The target was a response regulator receiver domain-containing protein from Flavobacteriaceae: MLKSICIVDDSSIFLFTAEKMISFLNLAEEVITFKNGEEALTYFKNLKNNEQQFPDLTLLDINMPKMNGWEFLEALKELSIKALNIYIVSSSVDPTDIEKSNMYDVLNGYLYKPLSPEILREVIENCN

The starting design was an 81-residue minibinder: MSDAFEQVKKLLKDILKEFLENEDELEEIAEDLKKNPDEQFQYLKPFIKVLLEKMDGIEEDESNKEIKRKLRQVLEVLDEQ

Structure prediction before any mutation:
Amino acid sequence: MLKSICIVDDSSIFLFTAEKMISFLNLAEEVITFKNGEEALTYFKNLKNNEQQFPDLTLLDINMPKMNGWEFLEALKELSIKALNIYIVSSSVDPTDIEKSNMYDVLNGYLYKPLSPEILREVIENCN
Amino acid sequence: MSDAFEQVKKLLKDILKEFLENEDELEEIAEDLKKNPDEQFQYLKPFIKVLLEKMDGIEEDESNKEIKRKLRQVLEVLDEQ
């Protein structure tokens, strides 16, 4: 069981269903959600500035308004935030997106929507 | 707007009252379903299956029998999409 999972996605249905599956399966103590990269980045900046722990796992959408997932990853890189468990979670099968994800050392993988309970368990178990 | 969309919305409204803190959350979900129904429906499917598995593990009564029936109806509608 992880202490915290952060989910960044502009779909209310995705956020709700993922959060509830994590809760029903007892996979984390806390789930924190954001509807865009800008709000998520503000949260990560506050954690860094207050020397607080980052989420144990972050599930990051690519296509979001205001700040997309790539822009969010660039911002984390500029802040020198390392030692994170981040997975892209996307419906995109574009090889360009998969290739681009390989350019980010902070990423642990690329997952396709929808997320099954089996995939959630596997990703969470790999965090330790 | 398809009849399948309205069926799913109505069934989920009855089921999700227990899980939603207020009607504002339900309206946000309904608006997402309107915008991109095919994409959003695929997110519901694994969640409904987890719910059914959890409910199969609890003692059966008339209330949870009806909820399980409605959840199976939602899956049937989603499978037709």

The site centred on a target helix carrying Ile13, Phe14, Phe16, Thr17, Lys20, Met21, Phe24 and Leu25. Target Ser11 and Ser12 offered hydrogen bonds at one end of this largely hydrophobic surface, with Lys35, Lys113, Pro114 and Pro117 around it. All structures and effects on binding described here were computed, and none was measured. Each round modified the parent, the best design up to that point.

Round 1 changed binder Phe19 to Tyr, Ile29 to Leu and Glu53 to Lys. Phe19 had touched target Phe16 and Phe24, Ile29 had touched target Ile13 and Phe16, and Glu53 had no lasting contact. The variant was predicted to bind better and became the parent. Tyr19 kept only target Phe24, Leu29 added target Ser12, and Lys53 remained unengaged. Leucine may have fitted better, although no change was tested alone.

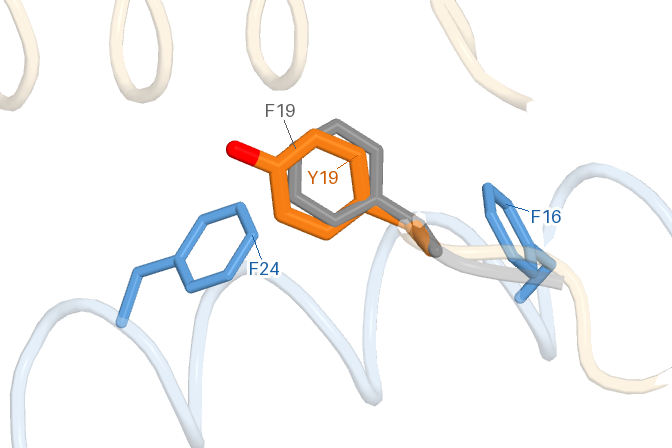
Phe19 to Tyr beside target Phe16 and Phe24, with the old side chain gray, the new one orange and target residues blue. Throughout, dashed lines are the polar contacts of just the one model drawn; the text follows the consensus of the predictions, so the two can differ.

Round 2 changed Leu29 to Glu and Glu39 to Met. Leu29 had rested against target Ser12, Ile13 and Phe16, while Glu39 had hydrogen-bonded to target Ser91. The pair was expected to hurt binding greatly, and the binder could not be placed reliably. Burying a carboxylate against hydrophobic residues was a plausible cause.

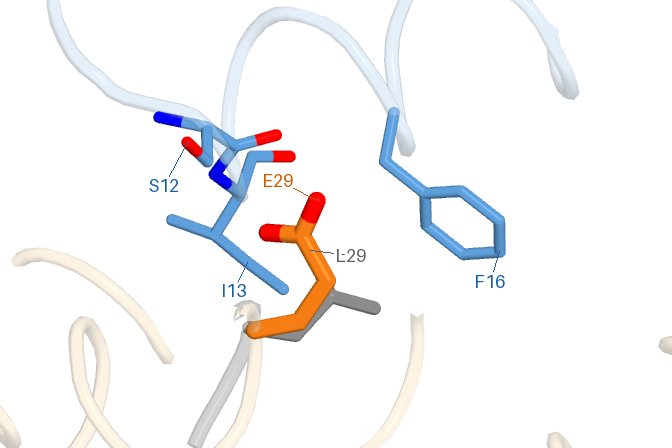
Leu29 to Glu beside target Ser12, Ile13 and Phe16.

Round 3 changed Gln40 and Leu44, both in the binder's third helix, to Ser. Both had contacted target Ile13, and Gln40 had hydrogen-bonded to target Ser11. Predicted binding was far worse, with no dependable model of the complex. The serines were probably too short to cover target Ile13.

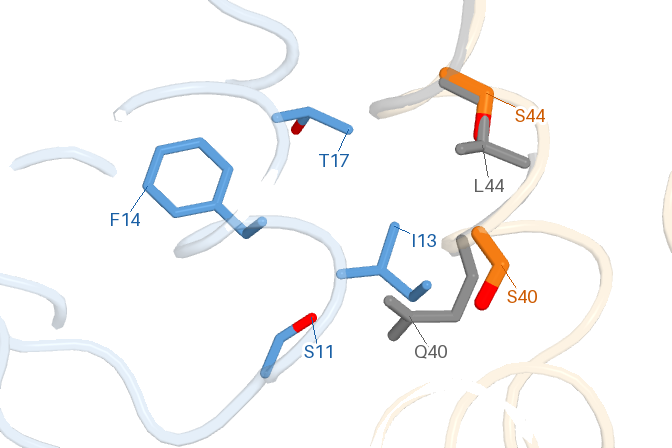
Gln40 to Ser and Leu44 to Ser near target Ser11 and Ile13.

In round 4, Phe47 to Leu replaced a ring lying across target Phe16, Thr17, Lys20, Met21 and Phe24. This design was predicted to bind worse. Leucine reached the same residues, suggesting that the larger, flatter ring filled the space more completely.

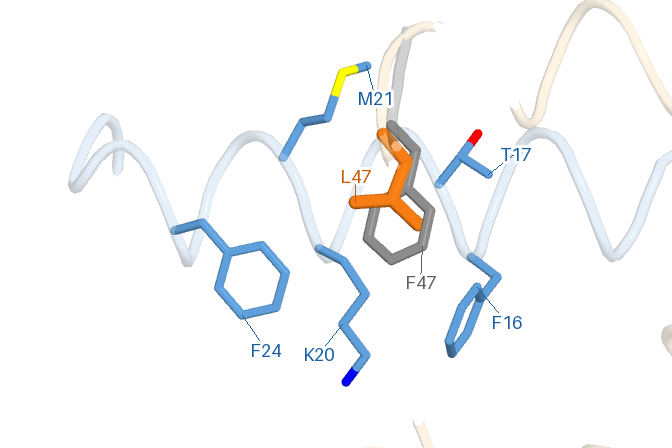
Phe47 to Leu among target Phe16, Thr17, Lys20, Met21 and Phe24.

Round 5 combined Asp32 to His with Val50 to Leu. Asp32 had hydrogen-bonded to target Ser12 and touched Ile13, and Val50 had sat among target Met21, Phe24, Leu25 and Pro117. The combination was expected to hurt considerably. His32 held no stable contact, Leu50 lost target Pro117, and binder Leu16 left target Phe16. Losing the aspartate's hydrogen bonds probably mattered, though the bulkier leucine may have contributed.

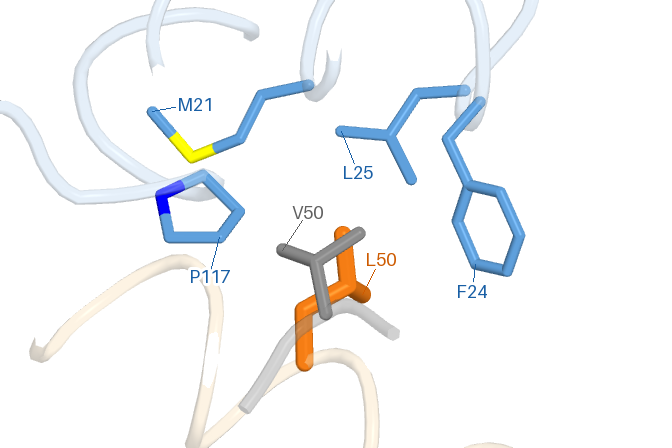
Val50 to Leu among target Met21, Phe24, Leu25 and Pro117.

Round 6 changed Glu25 to Leu and Tyr43 to Glu. Glu25 had only grazed target Phe16, whereas Tyr43 had lain against target Ile13, Phe14, Lys113 and Pro114. The variant was predicted to bind far worse, and its position on the target was uncertain. A charge at position 43 may have suited this partly hydrophobic patch poorly, but the two effects could not be separated.

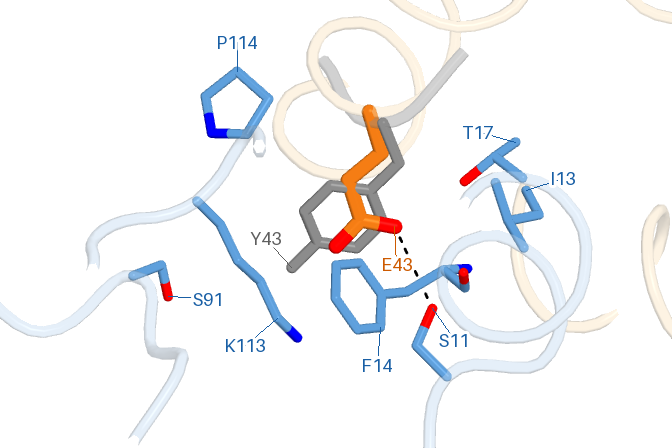
Tyr43 to Glu near target Ile13, Phe14, Lys113 and Pro114.

Round 7 changed Leu20 to Val, in a binder loop touching target Phe16, and Lys54 to His, against target Phe24. Together they were expected to help, and both were carried forward. Each new residue kept its predecessor's partner, while binder Phe47 lost target Phe24. The contacts did not explain the gain.

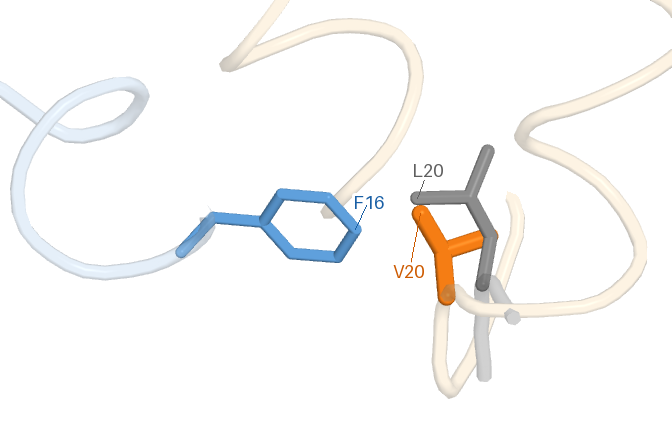
Leu20 to Val beside target Phe16.

In round 8, Leu29 to Asn altered the second-helix residue covering target Ser12, Ile13 and Phe16. Predicted binding became far worse. Asn29 retained only target Ser12, and binder Tyr19 lost a contact with target Phe16 that was present in this parent. Because asparagine is close to leucine in size, the result pointed to a need for hydrophobicity here.

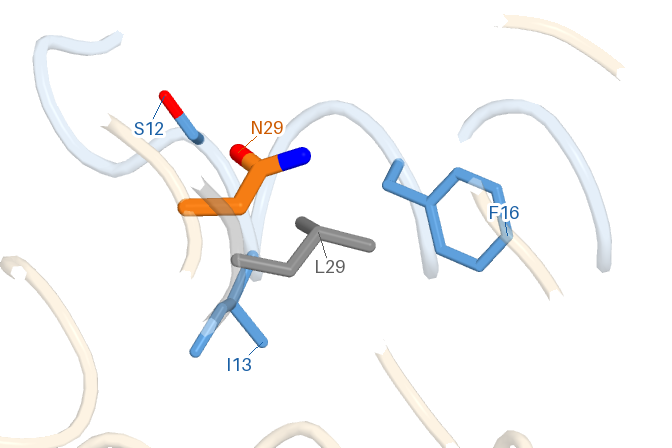
Leu29 to Asn beside target Ser12, Ile13 and Phe16.

Round 9 changed Glu25 to Lys, Leu29 to Tyr and His54 to Leu. On the target, Glu25 had brushed Phe16, Leu29 had covered Ser12, Ile13 and Phe16, and His54 had met Phe24. The set was expected to hurt greatly. Tyr29 and Leu54 kept those partners and Lys25 had none, but hydrogen bonds from the Tyr19 backbone to target Lys20 and from Asp32 to target Ser12 disappeared. The larger ring at position 29 may have displaced its neighbours.

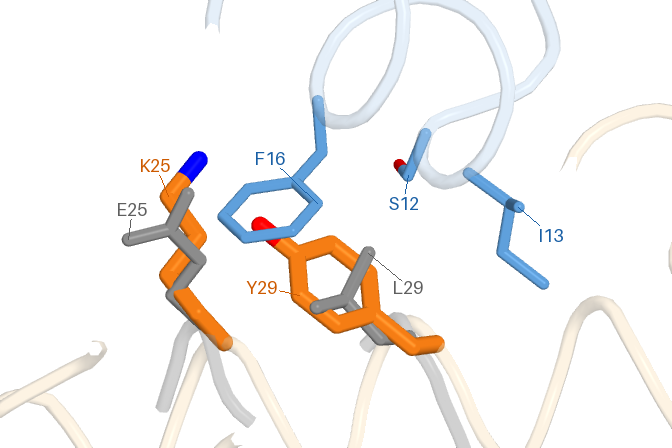
Leu29 to Tyr and Glu25 to Lys near target Ser12, Ile13 and Phe16.

Round 10 changed Leu16 to Phe, against target Phe16, and Val50 to Met, against target Met21, Phe24, Leu25 and Pro117. The design was predicted to bind worse. Both replacements kept their partners, but binder Tyr19 lost target Phe16 and Phe24, and binder Gln42 lost target Pro114. The added bulk possibly held the surfaces apart.

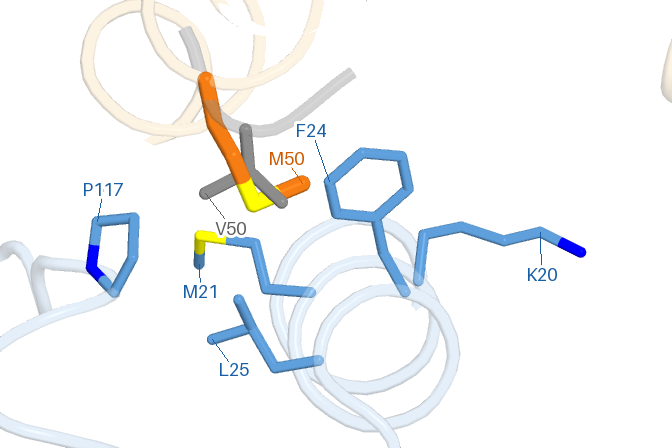
Val50 to Met among target Met21, Phe24, Leu25 and Pro117.

Round 11 changed Leu29 to Trp, Val50 to Glu and His54 to Met. The old residues had contacted, respectively, the target's Ile13 and Phe16 patch, its cluster around Met21, and Phe24. Far worse binding was predicted. Trp29 and Met54 kept their partners, but Glu50 touched only target Leu25, and the same hydrogen bonds were lost as in round 9. Charge in a hydrophobic cluster and crowding at position 29 were both plausible causes.

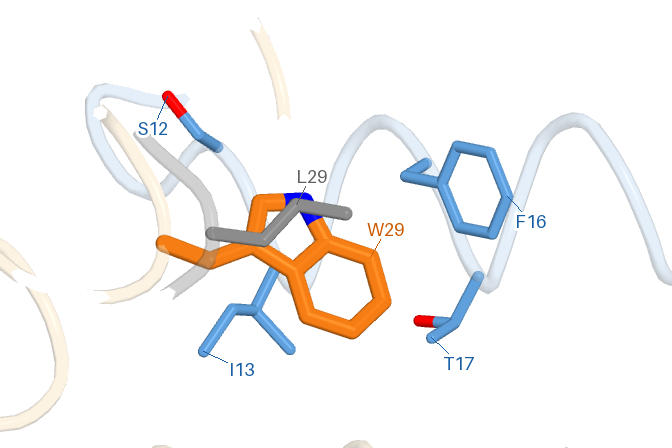
Leu29 to Trp beside target Ser12, Ile13, Phe16 and Thr17.

In round 12, Tyr43 to Asn replaced the ring against target Ile13, Phe14, Lys113 and Pro114. The change was expected to help, and the variant became the parent. Asn43 only skimmed those residues, but binder Pro46 gained target Pro114, and Asp32 exchanged a hydrogen bond to target Ser12 for one to Ser11. A small, neutral side chain may have let the binder settle differently, without the charge introduced in round 6.

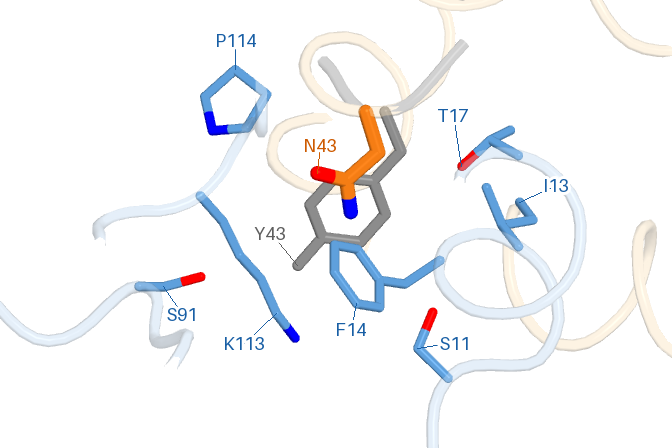
Tyr43 to Asn near target Ile13, Phe14, Lys113 and Pro114.

Round 13 changed Asp32 to Glu. The aspartate had hydrogen-bonded to target Ser11 and the backbone of Ser12 and Ile13. The variant was predicted to bind worse. Glu32 preserved these bonds, but binder Gln40 lost its own to target Ser11, so the extra methylene may have disturbed a closely spaced polar network.

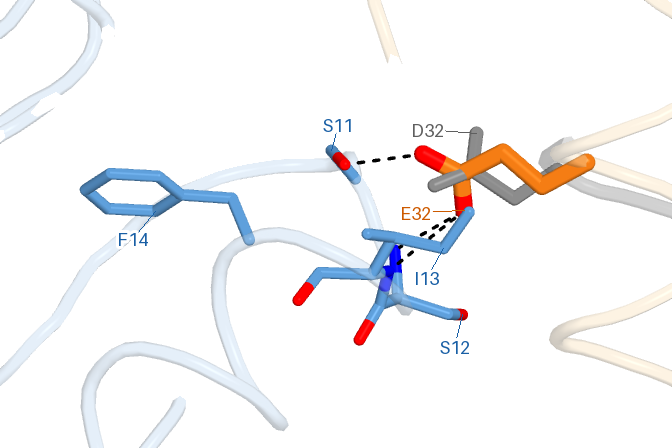
Asp32 to Glu beside target Ser11, Ser12 and Ile13.

Round 14 combined Asp32 to Glu, in that same network, with Gln7 to Glu and Glu39 to Arg. Gln7 had no regular partner, while Glu39 had formed a hydrogen bond to target Ser91 and a salt bridge with target Lys113. These changes were expected to hurt substantially. Glu32 kept its bonds and Glu7 stayed unengaged, but Arg39 lay near target Lys113, where repulsion probably added to the cost of Glu32.

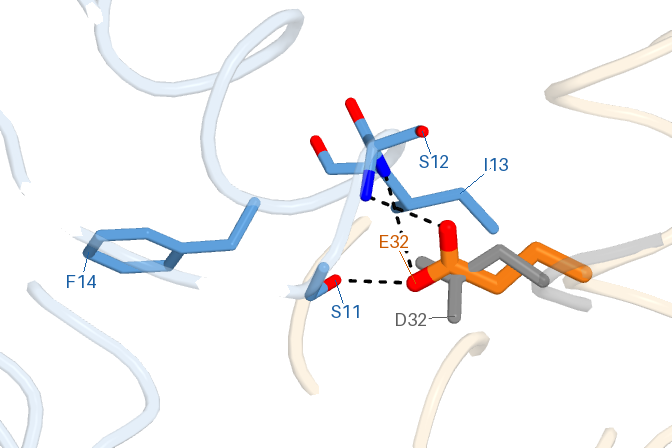
Asp32 to Glu with target Ser11, Ser12, Ile13 and Phe14.

Round 15 changed Glu39 to Arg, at target Ser91 and Lys113, and Leu44 to Met, at target Ile13. Predicted binding was worse. Arg39 leaned on target Ser91 without the hydrogen bond or salt bridge, and Met44 touched target Ile13 and Thr17. The lost polar bonds offered one explanation, though methionine may also have contributed.

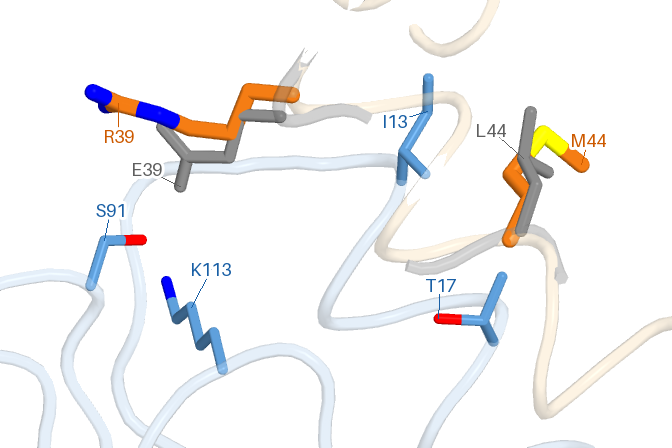
Leu44 to Met and Glu39 to Arg near target Ile13, Thr17, Ser91 and Lys113.

Round 16 changed Ala30 to Val and Leu44 to Met. Ala30 had made no persistent contact, and Leu44 had touched target Ile13. The pair was expected to hurt. Val30 gained no partner and Met44 kept target Ile13, while binder Gln42 lost target Pro114, as it also had in round 15. The recurrence hinted that methionine shifted the third helix, but that change was never isolated.

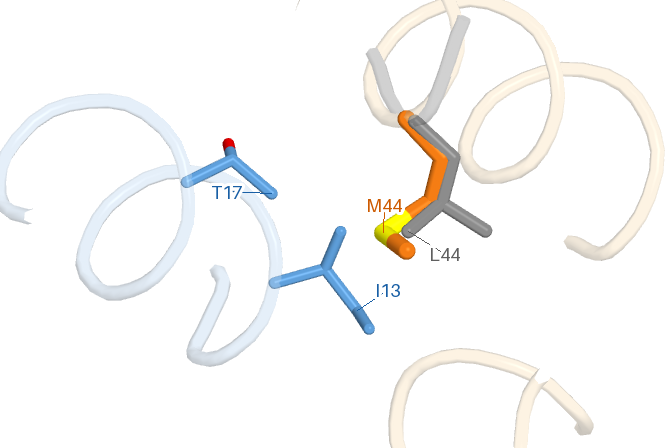
Leu44 to Met beside target Ile13 and Thr17.

The best design came from round 12 and carried Tyr19, Val20, Leu29, Asn43, Lys53 and His54. It had a confidently modelled interface and was predicted to bind far better than the starting design: MSDAFEQVKKLLKDILKEYVENEDELEELAEDLKKNPDEQFQNLKPFIKVLLKHMDGIEEDESNKEIKRKLRQVLEVLDEQ

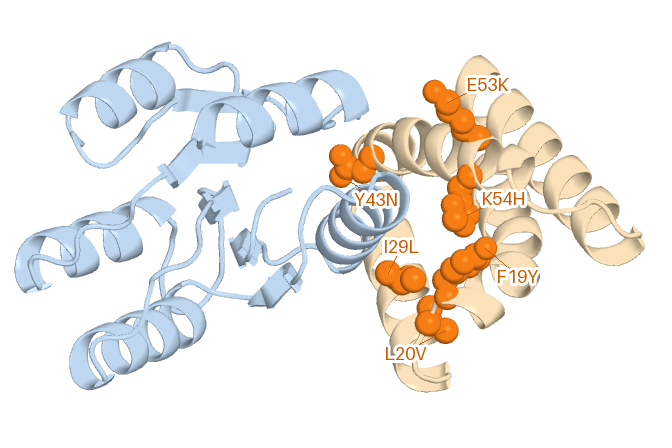
The final complex, with the target pale blue, the binder pale orange and side chains that differ from the start as orange spheres.

Overall, the predictions favored close hydrophobic coverage of the target helix. Binder Leu29, Leu33 and Leu44 covered target Ile13, and binder Leu16, Tyr19 and Val20 gathered on target Phe16. The aromatic Phe47 spanned the middle of the site, the compact Val50 met the cluster around target Met21, and binder Leu51 and His54 lay on target Phe24. At the polar edge, the predictions favored the short carboxylate of Asp32 with Gln40 near target Ser11, an acid at binder position 39 facing target Lys113, and the small, neutral Asn43. They disfavored a polar residue at binder position 29, a longer acid at 32 and leucine at 47. On the weaker evidence of combined changes, they also disfavored large rings at 29, serines at 40 and 44, methionine at 44, positive charge at 39, negative charge at 43 or 50, and extra bulk at 50.